User: The target is a SecC motif-containing protein from bacteria, and the sequence may be only one domain of it. The binder is an 88-residue minibinder.
Target sequence: MSACPCHSEKKYASCCEPFHAGQAWPETAEALMRSRYSAYVLRKIDYLLKTRHPRHQETKERENIEKWANAVVFYKLEILNCSQGKVQDKTGKVEFKAHYKLNGEDGLIHERSRFKRYQGHWSYWDGEMLN
Starting binder sequence: QNAYKAQKSPFASYRQQKRRLRRRLRRLRGRRFRRRFRRQLRALAAASGISSSSDDDSDDAVVDLFFKLSPAQQVRMMRFYRRLMQEQ

Computed backbone of the complex, before any changes:
Amino acid sequence: MSACPCHSEKKYASCCEPFHAGQAWPETAEALMRSRYSAYVLRKIDYLLKTRHPRHQETKERENIEKWANAVVFYKLEILNCSQGKVQDKTGKVEFKAHYKLNGEDGLIHERSRFKRYQGHWSYWDGEMLN
Amino acid sequence: QNAYKAQKSPFASYRQQKRRLRRRLRRLRGRRFRRRFRRQLRALAAASGISSSSDDDSDDAVVDLFFKLSPAQQVRMMRFYRRLMQEQ
Repeated sequence: MSACPCHSEKKYASCCEPFHAGQAWPETAEALMRSRYSAYVLRKIDYLLKTRHPRHQETKERENIEKWANAVVFYKLEILNCSQGKVQDKTGKVEFKAHYKLNGEDGLIHERSRFKRYQGHWSYWDGEMLN
Repeated sequence: QNAYKAQKSPFASYRQQKRRLRRRLRRLRGRRFRRRFRRQLRALAAASGISSSSDDDSDDAVVDLFFKLSPAQQVRMMRFYRRLMQEQ
């Protein structure tokens, strides 16, 4: 039994796996954000495409996601703040830090991501880099 | 070590990543800084065997070329961008 890559301190089977397996949808923006982070770690590209708001579709989106997922090794996620994004909300924001290695060098993504519902489900809308 | 900060988020959509780069290019004040960015970009692309048209200096051409680079090279370019911004 493996810890979830999203650093929630839960096992993967009880955290992000049901979302990746298509058995449930994240009920909060934070849960969606964690599941997308885990999907990057586990290279679940179809999940990343499925959970992104379709308004931002691009023909090279899969290629771009795959390129980055194969190049970086994420090793730590810190959720710093959540604004709205609960089961009753229609929008939400999650501020986080994601730490990664790229060619052996440390990198940091500090982002405030916005989430909106699409057809009733949370989806990734966009993000603001804070670093 | 933490002075190296990613200026780019792979979590953002590709469309958003392109838009962000266009905005950053516009912050390079004056033709000199924009030319330096393009020259470095073309040098990295050439070193990777990526061909580019030297006749097209438009933001769209620069953006297209940037995203043909590997993630490591993209991060390297954003590090260079930060240095240019500090000089101006």
What does the site look like?

Advisor: It has a greasy, aromatic centre and a charged rim. The target's Tyr37, Tyr40, Trp68, Phe74, Phe96 and Ile109 form the centre, and its Glu58, Glu61, Glu105, Asp106 and Glu111 supply negative charge around it. The binder lays a loop, roughly residues 4 to 13, across the centre. Its first helix runs beside the target's 58-64 stretch, and its last helix sits near the target's Lys67, Trp68 and Leu102. Structures and outcomes alike are computed, not measured: each effect comes from how a structure prediction model scores the interface.

User: Take the starting design as the current lead. State whether isoleucine in place of Ala12, isoleucine in place of Gln74 and tryptophan in place of Val75 are, together, favourable or unfavourable for binding.

Advisor: Unfavourable, by a large predicted margin, so the starting design stays the lead. In it, loop residue Ala12 lightly touches the target's Tyr124. On the last helix, Gln74 brushes the target's Lys67 and Trp68, while Val75 rests against its Leu102. The variant has no reliable modelled pose, so its contacts can't explain the loss. One possibility is that bulky tryptophan doesn't fit where valine did, but the three substitutions aren't separated.

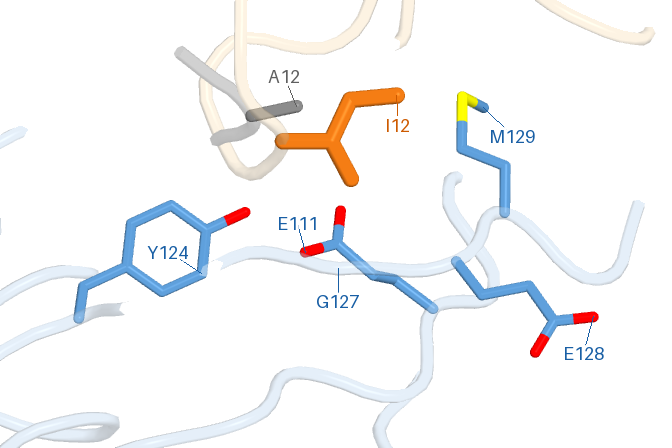
Isoleucine in place of the binder's Ala12, old side chain gray and new one orange, with the target's Glu111, Tyr124, Gly127, Glu128 and Met129 in blue. Dashes in these pictures mark polar contacts in a single prediction; the discussion ignores those that don't recur across predictions.

User: I hope you don't mind my asking, but do aspartate in place of Gln7 and leucine in place of Pro10 reduce how well the binder holds onto the target?

Advisor: No, the hold is predicted to become firmer, and this variant is the new lead. Both residues are in the loop. Pro10 lies against the target's Tyr40, Trp68 and Ile109; Leu10 keeps Tyr40 and Ile109, gives up Trp68, and reaches Phe74 and Phe96. Its backbone hydrogen bond moves from Tyr40 to Glu111. Residue 7 grazes the target's Met129 and Asn131 before and after. Leucine's greasy side chain probably suits this aromatic patch, though the pair was tried together.

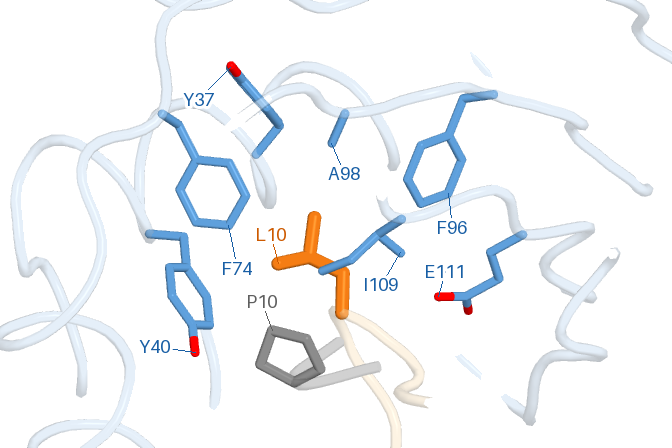
Leucine in place of the binder's Pro10, with the target's Tyr37, Tyr40, Phe74, Phe96, Ala98, Ile109 and Glu111.

User: With respect to the target, is the variant with isoleucine in place of Leu10, asparagine in place of Phe11 and isoleucine in place of Arg15 predicted to be an improvement on the current lead?

Advisor: No, it is predicted to be a large step backward, and the lead stands. There, Leu10 fills the greasy patch, and its loop neighbour Phe11 contacts the target's Met33, Arg36, Tyr37, Phe96 and Tyr124. Arg15, on the first helix, lies along the target's Glu58. No dependable pose emerges for the variant. Polar asparagine is likely a poor stand-in for phenylalanine among those aromatics, but the loss can't be pinned on it alone.

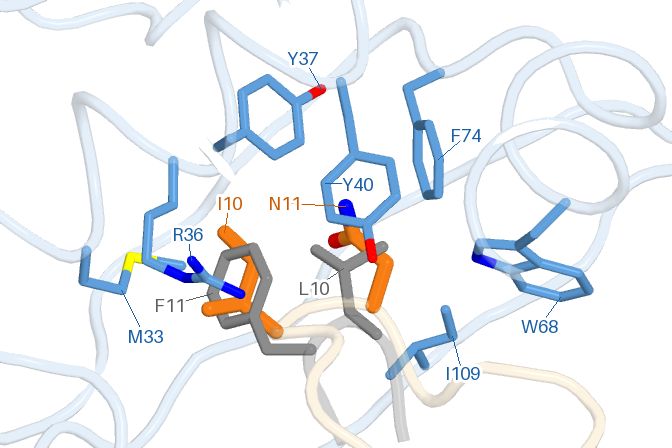
Isoleucine in place of the binder's Leu10 and asparagine in place of Phe11, with the target's Met33, Arg36, Tyr37, Tyr40, Trp68, Phe74 and Ile109.

User: Does the variant with valine in place of Ala3, phenylalanine in place of Tyr14 and lysine in place of Arg79 bind the target less or more avidly than the current lead?

Advisor: More avidly, by prediction, and it takes over as the lead. Near the binder's start, Val3 keeps Ala3's contacts with the target's Asp106 and Gly107 and adds Leu108. Phe14, on the first helix, keeps the backbone hydrogen bond to the target's Glu61 and still lies against Asn64. Lys79, on the last helix, preserves the salt bridge with the target's Glu105. The extra contact from valine may help, but no single substitution can be credited.

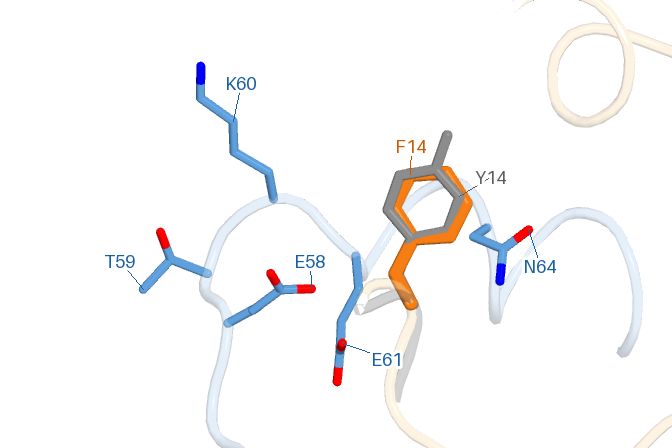
Phenylalanine in place of the binder's Tyr14, with the target's Glu58, Thr59, Lys60, Glu61 and Asn64.

User: Would leucine in place of Tyr4, arginine in place of Lys8 and arginine in place of Ser13 disrupt binding to the target?

Advisor: Yes, binding is predicted to be badly disrupted, so the lead is unchanged. All three sites are in the loop. Tyr4 pairs backbone to backbone with the target's Asp106 and Leu108, Lys8 lies on its Trp68, and Ser13 sits by its Arg52 and His56. The variant's pose is too uncertain to read. Arginine at 13 would put positive charge near the target's Arg52, a plausible but unproven problem.

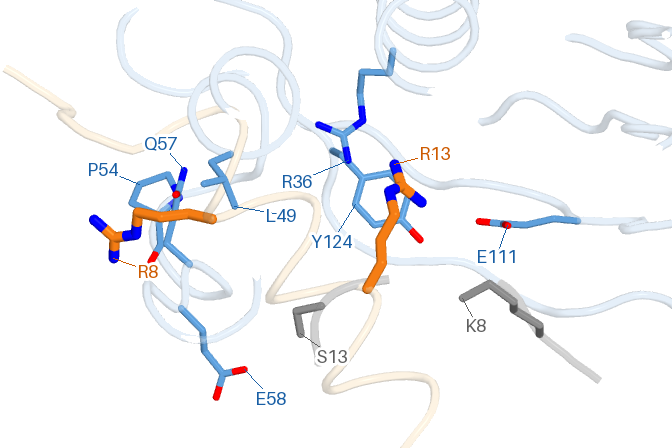
Arginine in place of the binder's Ser13 and Lys8, laid onto the earlier design's pose, with the target's Arg36, Leu49, Pro54, Gln57, Glu58, Glu111 and Tyr124.

User: What do isoleucine in place of Leu10, phenylalanine in place of Arg15 and arginine in place of Lys79 do to the strength of the complex?

Advisor: They are predicted to weaken it greatly, and the lead holds. Before the change, Leu10 occupies the greasy patch, Arg15 forms a salt bridge with the target's Glu58, and Lys79 forms one with its Glu105. Again the model settles on no trustworthy pose. Phenylalanine can't replace Arg15's charge, which may matter. Arginine at 79 made the same salt bridge in the starting design, so it is a less obvious culprit.

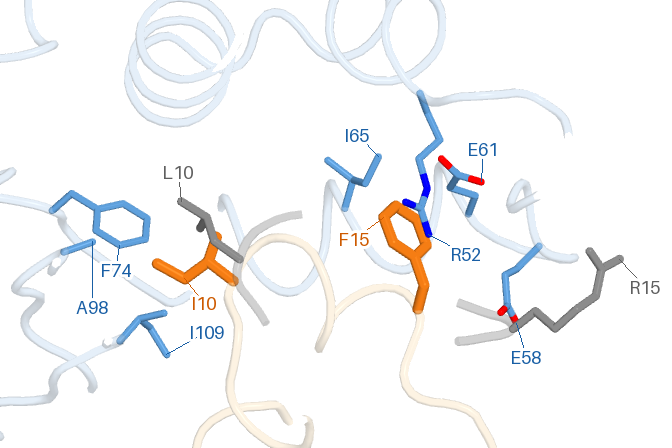
Isoleucine in place of the binder's Leu10 and phenylalanine in place of Arg15, with the target's Arg52, Glu58, Glu61, Ile65, Phe74, Ala98 and Ile109.

User: State whether tyrosine in place of Lys8, aspartate in place of Phe11 and glutamine in place of Arg20 are favourable or unfavourable together.

Advisor: Unfavourable, with a large predicted loss; the lead remains. Tyr8 keeps the target's Trp68 and gains Tyr40, including a hydrogen bond. Asp11 gains a salt bridge with the target's Arg36 but gives up Met33, Tyr37 and Phe96, and it sits near the like-charged Glu111. On the first helix, Gln20 still touches Met129 but loses Arg20's hydrogen bond to the backbone of Gly127. Trading a large aromatic for a charge at 11 is the likeliest cost, though not an isolated one.

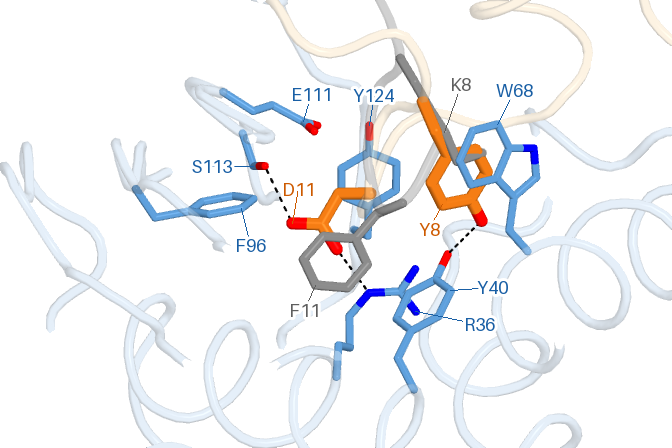
Aspartate in place of the binder's Phe11 and tyrosine in place of Lys8, with the target's Arg36, Tyr40, Trp68, Phe96, Glu111, Ser113 and Tyr124.

User: Do isoleucine in place of Lys8, methionine in place of Ala12 and asparagine in place of Gln16 reduce how well the binder holds on?

Advisor: No, a firmer hold is predicted, and this variant becomes the lead. Met12 now lies against the target's Gly127 and Met129, where Ala12 made only light contact elsewhere. Ile8 leaves Trp68, which Leu10 picks up. Asn16, on the first helix, loses Gln16's contact with His56 and its hydrogen bond to the backbone of Trp125. Methionine's longer greasy side chain may account for part of the gain, but the three came together.

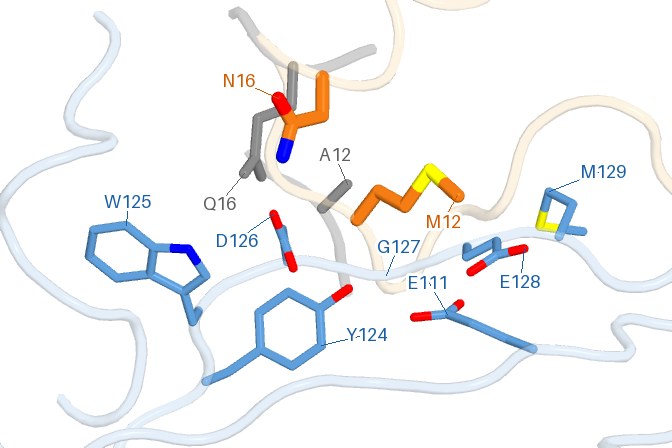
Methionine in place of the binder's Ala12 and asparagine in place of Gln16, with the target's Glu111, Tyr124, Trp125, Asp126, Gly127, Glu128 and Met129.

User: Is the variant with histidine in place of Lys18 and phenylalanine in place of Ala72 predicted to improve on the current lead?

Advisor: No, it is predicted to fall far behind, and the lead stays. Lys18, on the first helix, has a salt bridge with the target's Glu58; His18 has no steady contact. On the last helix, Ala72 touches the target's Leu102, whereas Phe72 meets Asn103 instead. The loop also loses its backbone pairing with Leu108. Losing the lysine's charge and crowding in a larger ring could each contribute.

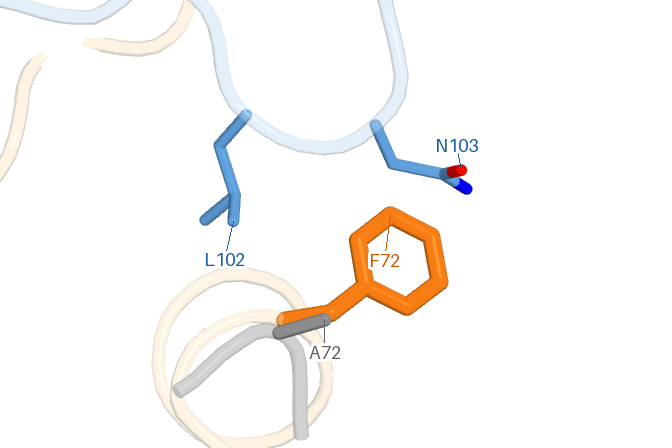
Phenylalanine in place of the binder's Ala72, with the target's Leu102 and Asn103.

User: Does the variant with leucine in place of Arg15, valine in place of Asn16 and threonine in place of Gln74 bind less or more avidly?

Advisor: Much less avidly, by prediction, so the lead is kept. Arg15 and Asn16 touch the target only lightly. Leu15 moves onto the target's Asn64, Val16 loses steady contact, and Thr74 gains Trp68. The whole pose shifts, and Val3 lets go of the target's Asp106 and Gly107. Greasy side chains may suit this polar stretch poorly, but the shift prevents a clean assignment.

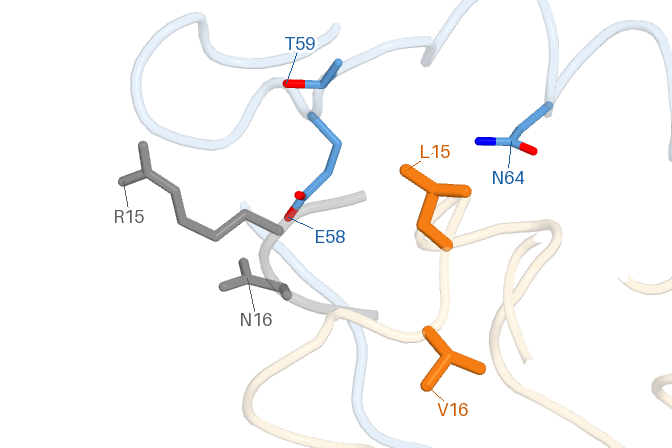
Leucine in place of the binder's Arg15 and valine in place of Asn16, the old binder laid onto the new pose, with the target's Glu58, Thr59 and Asn64.

User: Would histidine in place of Ala6, glutamate in place of Leu10 and serine in place of Arg15 disrupt binding?

Advisor: Yes, severely, according to the prediction; the lead is unchanged. In it, Ala6 pairs with the target's Leu108 through the backbone and touches Ile109, while Leu10 nestles among Tyr40, Trp68, Val72, Phe74 and Ile109. The variant yields no pose worth interpreting. Placing glutamate's negative charge in that greasy pocket is a likely fault, though the other two changes may share it.

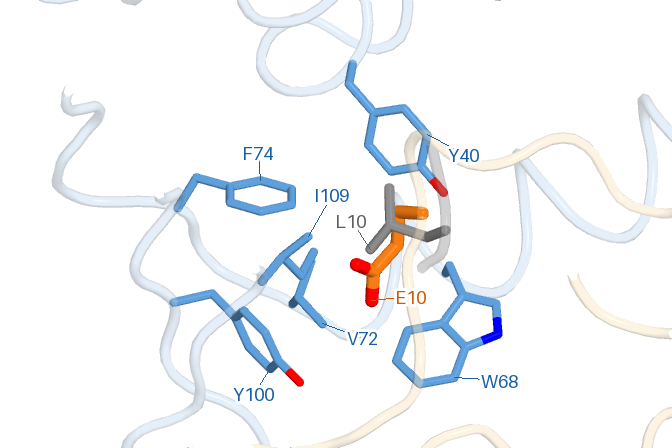
Glutamate in place of the binder's Leu10, with the target's Tyr40, Trp68, Val72, Phe74, Tyr100 and Ile109.

User: What does tryptophan in place of Ser9, Phe11 and Met12, all at once, do to the strength of the complex?

Advisor: It weakens it greatly, by prediction, and the lead holds. Trp9 loses Ser9's hydrogen bond to the target's Glu111 and its contact with Met129. Trp11 keeps Tyr40, Phe96 and Ile109 but drops Met33, Tyr37, Phe74 and Ala98. Trp12 does gain a hydrogen bond to Glu111. The loop's backbone pairing with Asp106 and Leu108 disappears, perhaps because three large rings are too much bulk for it.

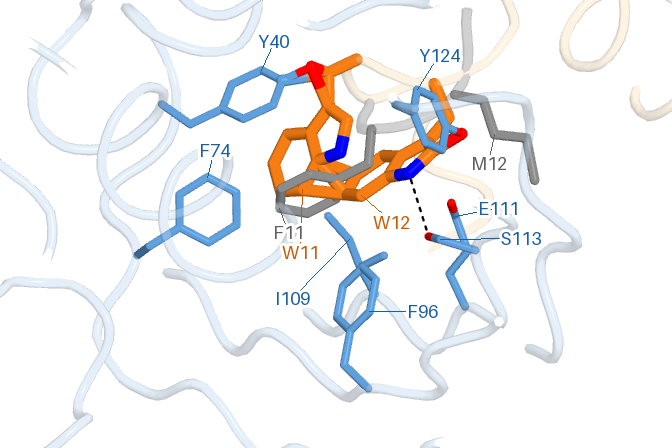
Tryptophan in place of the binder's Phe11 and Met12, with the target's Tyr40, Phe74, Phe96, Ile109, Glu111, Ser113 and Tyr124.

User: State whether arginine in place of Lys5, proline in place of Leu10 and leucine in place of Met12 are favourable or unfavourable.

Advisor: Neither; the set looks neutral in the prediction, and the lead is retained. Arg5 grazes the target's Leu108 and Asn131 as Lys5 does. Pro10 keeps Tyr40, Trp68 and Ile109 but loses Val72 and Phe74. Leu12 keeps Gly127 and Met129 and adds Glu111. The replacements at 10 and 12 are still greasy, which may be why little changes.

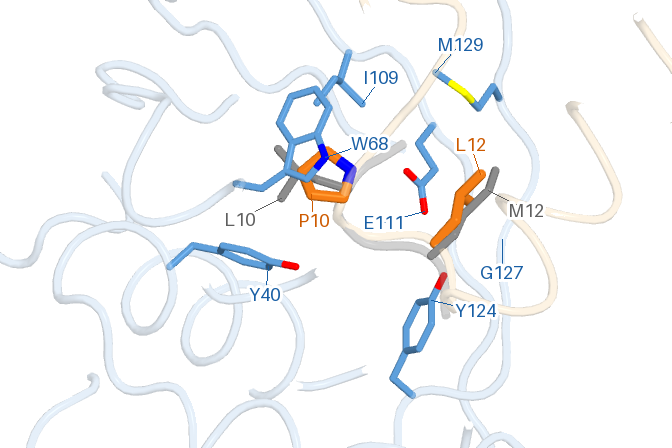
Proline in place of the binder's Leu10 and leucine in place of Met12, with the target's Tyr40, Trp68, Ile109, Glu111, Tyr124, Gly127 and Met129.

User: Do glutamine in place of Arg20 and arginine in place of Gln40 reduce the hold?

Advisor: No, the hold is predicted to be about the same, and the lead stays. Arg20 lies on the target's Met129, while Gln20 only grazes Gly127. Residue 40, on the second helix, has no steady target contact either way. The contact at 20 seems to be worth little here.

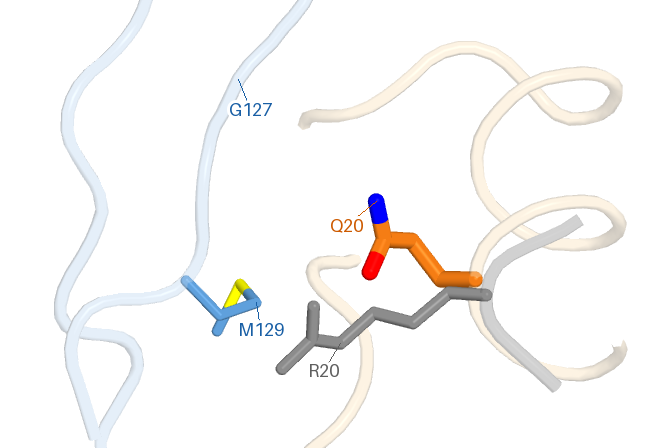
Glutamine in place of the binder's Arg20, with the target's Gly127 and Met129.

User: Is the variant with phenylalanine in place of Tyr4 and arginine in place of Lys5 an improvement on the current lead?

Advisor: No, it is predicted to be roughly equal, so nothing is carried forward. Phe4 keeps both backbone hydrogen bonds, to the target's Asp106 and Leu108, and Arg5 settles more fully on Leu108. Tyr4's hydroxyl group is apparently dispensable.

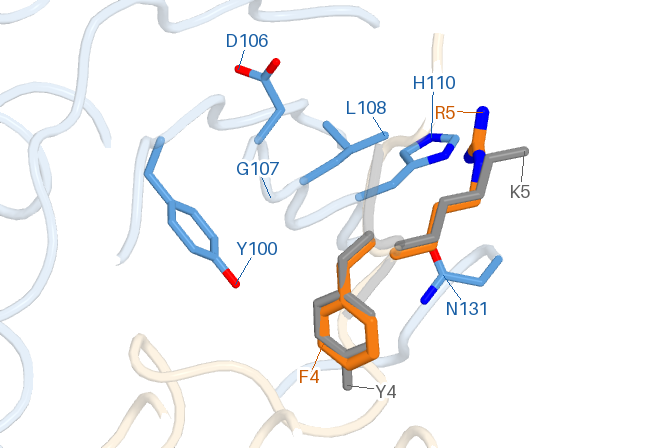
Phenylalanine in place of the binder's Tyr4 and arginine in place of Lys5, with the target's Tyr100, Asp106, Gly107, Leu108, His110 and Asn131.

User: Does the variant with arginine in place of Lys5 and glycine in place of Ser54 bind less or more avidly?

Advisor: Equally avidly, as far as the prediction can tell; the lead remains. Arg5 again lies on the target's Leu108, and residue 54, in a distant loop, has no steady contact before or after. Lysine and arginine carry the same charge, which fits the small effect.

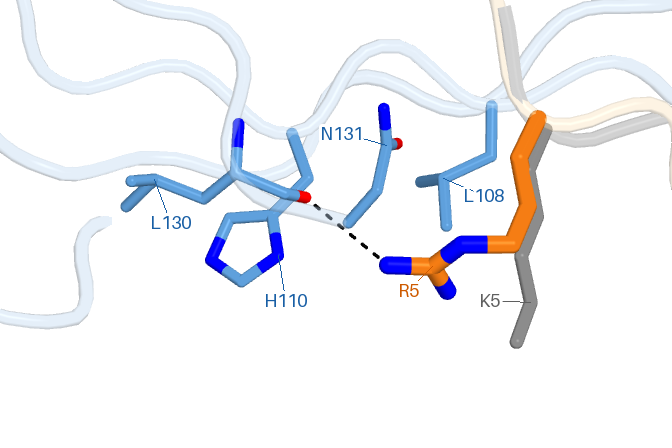
Arginine in place of the binder's Lys5, from the variant that also changes Ser54, with the target's Leu108, His110, Leu130 and Asn131.

User: Would arginine in place of Lys5 and alanine in place of Met77 disrupt binding?

Advisor: No, binding is predicted to be undisturbed, and the lead is still unchanged. Arg5 makes the same contact with Leu108. Residue 77, on the last helix, doesn't steadily touch the target with either side chain, so a neutral result is unsurprising.

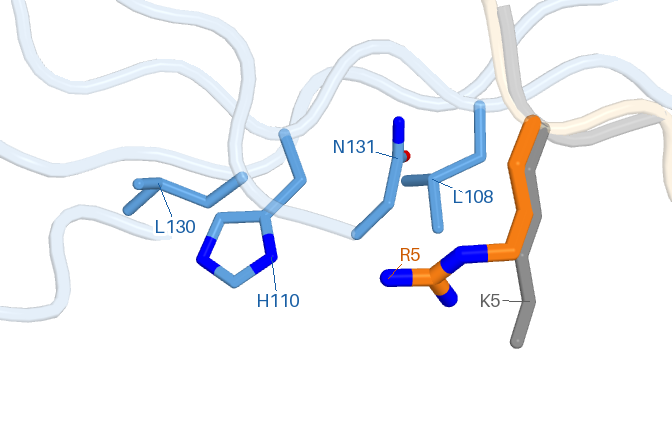
Arginine in place of the binder's Lys5, from the variant that also changes Met77, with the target's Leu108, His110, Leu130 and Asn131.

User: What do leucine in place of Ile8 and asparagine in place of Gln17 do to the strength of the complex?

Advisor: They weaken it, by a plain predicted margin, so the lead stands. Leu8 makes only light contact, much as Ile8 does. On the first helix, Gln17 has a hydrogen bond to the target's Asn64 that Asn17 lacks. Asparagine's shorter side chain may fail to reach, although Phe11 and Phe14 also lose contacts.

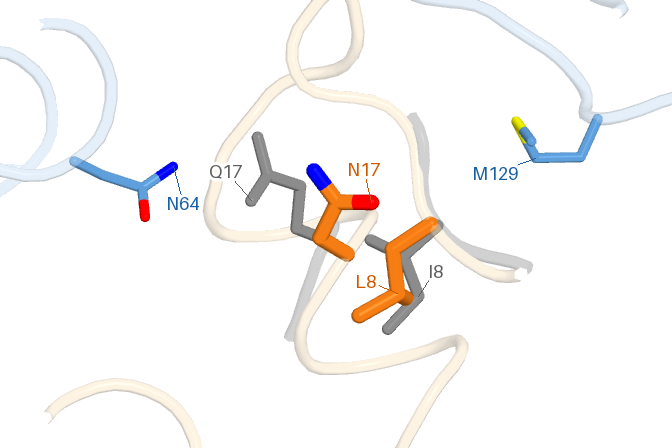
Leucine in place of the binder's Ile8 and asparagine in place of Gln17, with the target's Asn64 and Met129.

User: Which design finishes best, and what does this target want from a binder?

Advisor: The best is the variant that brought in Ile8, Met12 and Asn16, on top of the earlier Val3, Asp7, Leu10, Phe14 and Lys79. It is predicted to be far better than the starting design; whether it really binds is unknown.
Final binder sequence: QNVYKADISLFMSFRNQKRRLRRRLRRLRGRRFRRRFRRQLRALAAASGISSSSDDDSDDAVVDLFFKLSPAQQVRMMKFYRRLMQEQ

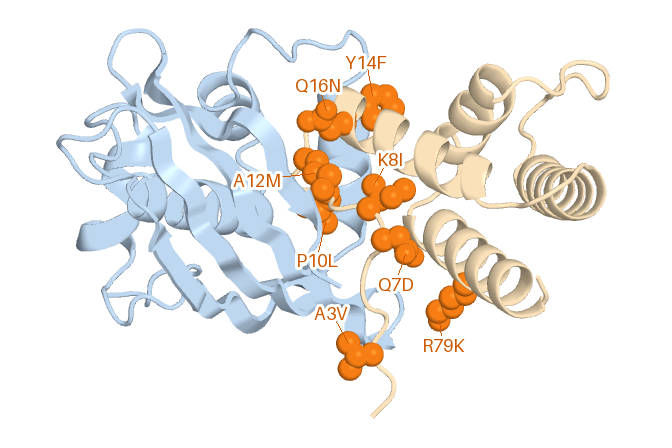
The whole final complex, target pale blue and binder pale orange, with side chains that differ from the start as orange spheres.

The predictions favor a greasy loop over the target's aromatic centre. Position 10 wants leucine, with proline tolerated; isoleucine and glutamate appear only in failed sets. Position 11 looks best as phenylalanine, since asparagine, aspartate and tryptophan all arrive with large losses. Position 12 suits methionine or leucine. Residues 4 and 6 hold the target's strand through their backbones, and phenylalanine serves as well as tyrosine at 4.

Around the rim, the predictions favor keeping Lys18 opposite the target's Glu58, a positive side chain at 79 opposite Glu105, and Gln17 near Asn64. On the last helix, small residues at 72 and 75 touch Leu102, and larger rings there come with losses. What to avoid is charge in the greasy centre and too much bulk along the loop. Most of these substitutions were tried in groups, so each lesson is a lead to test singly, not a settled rule.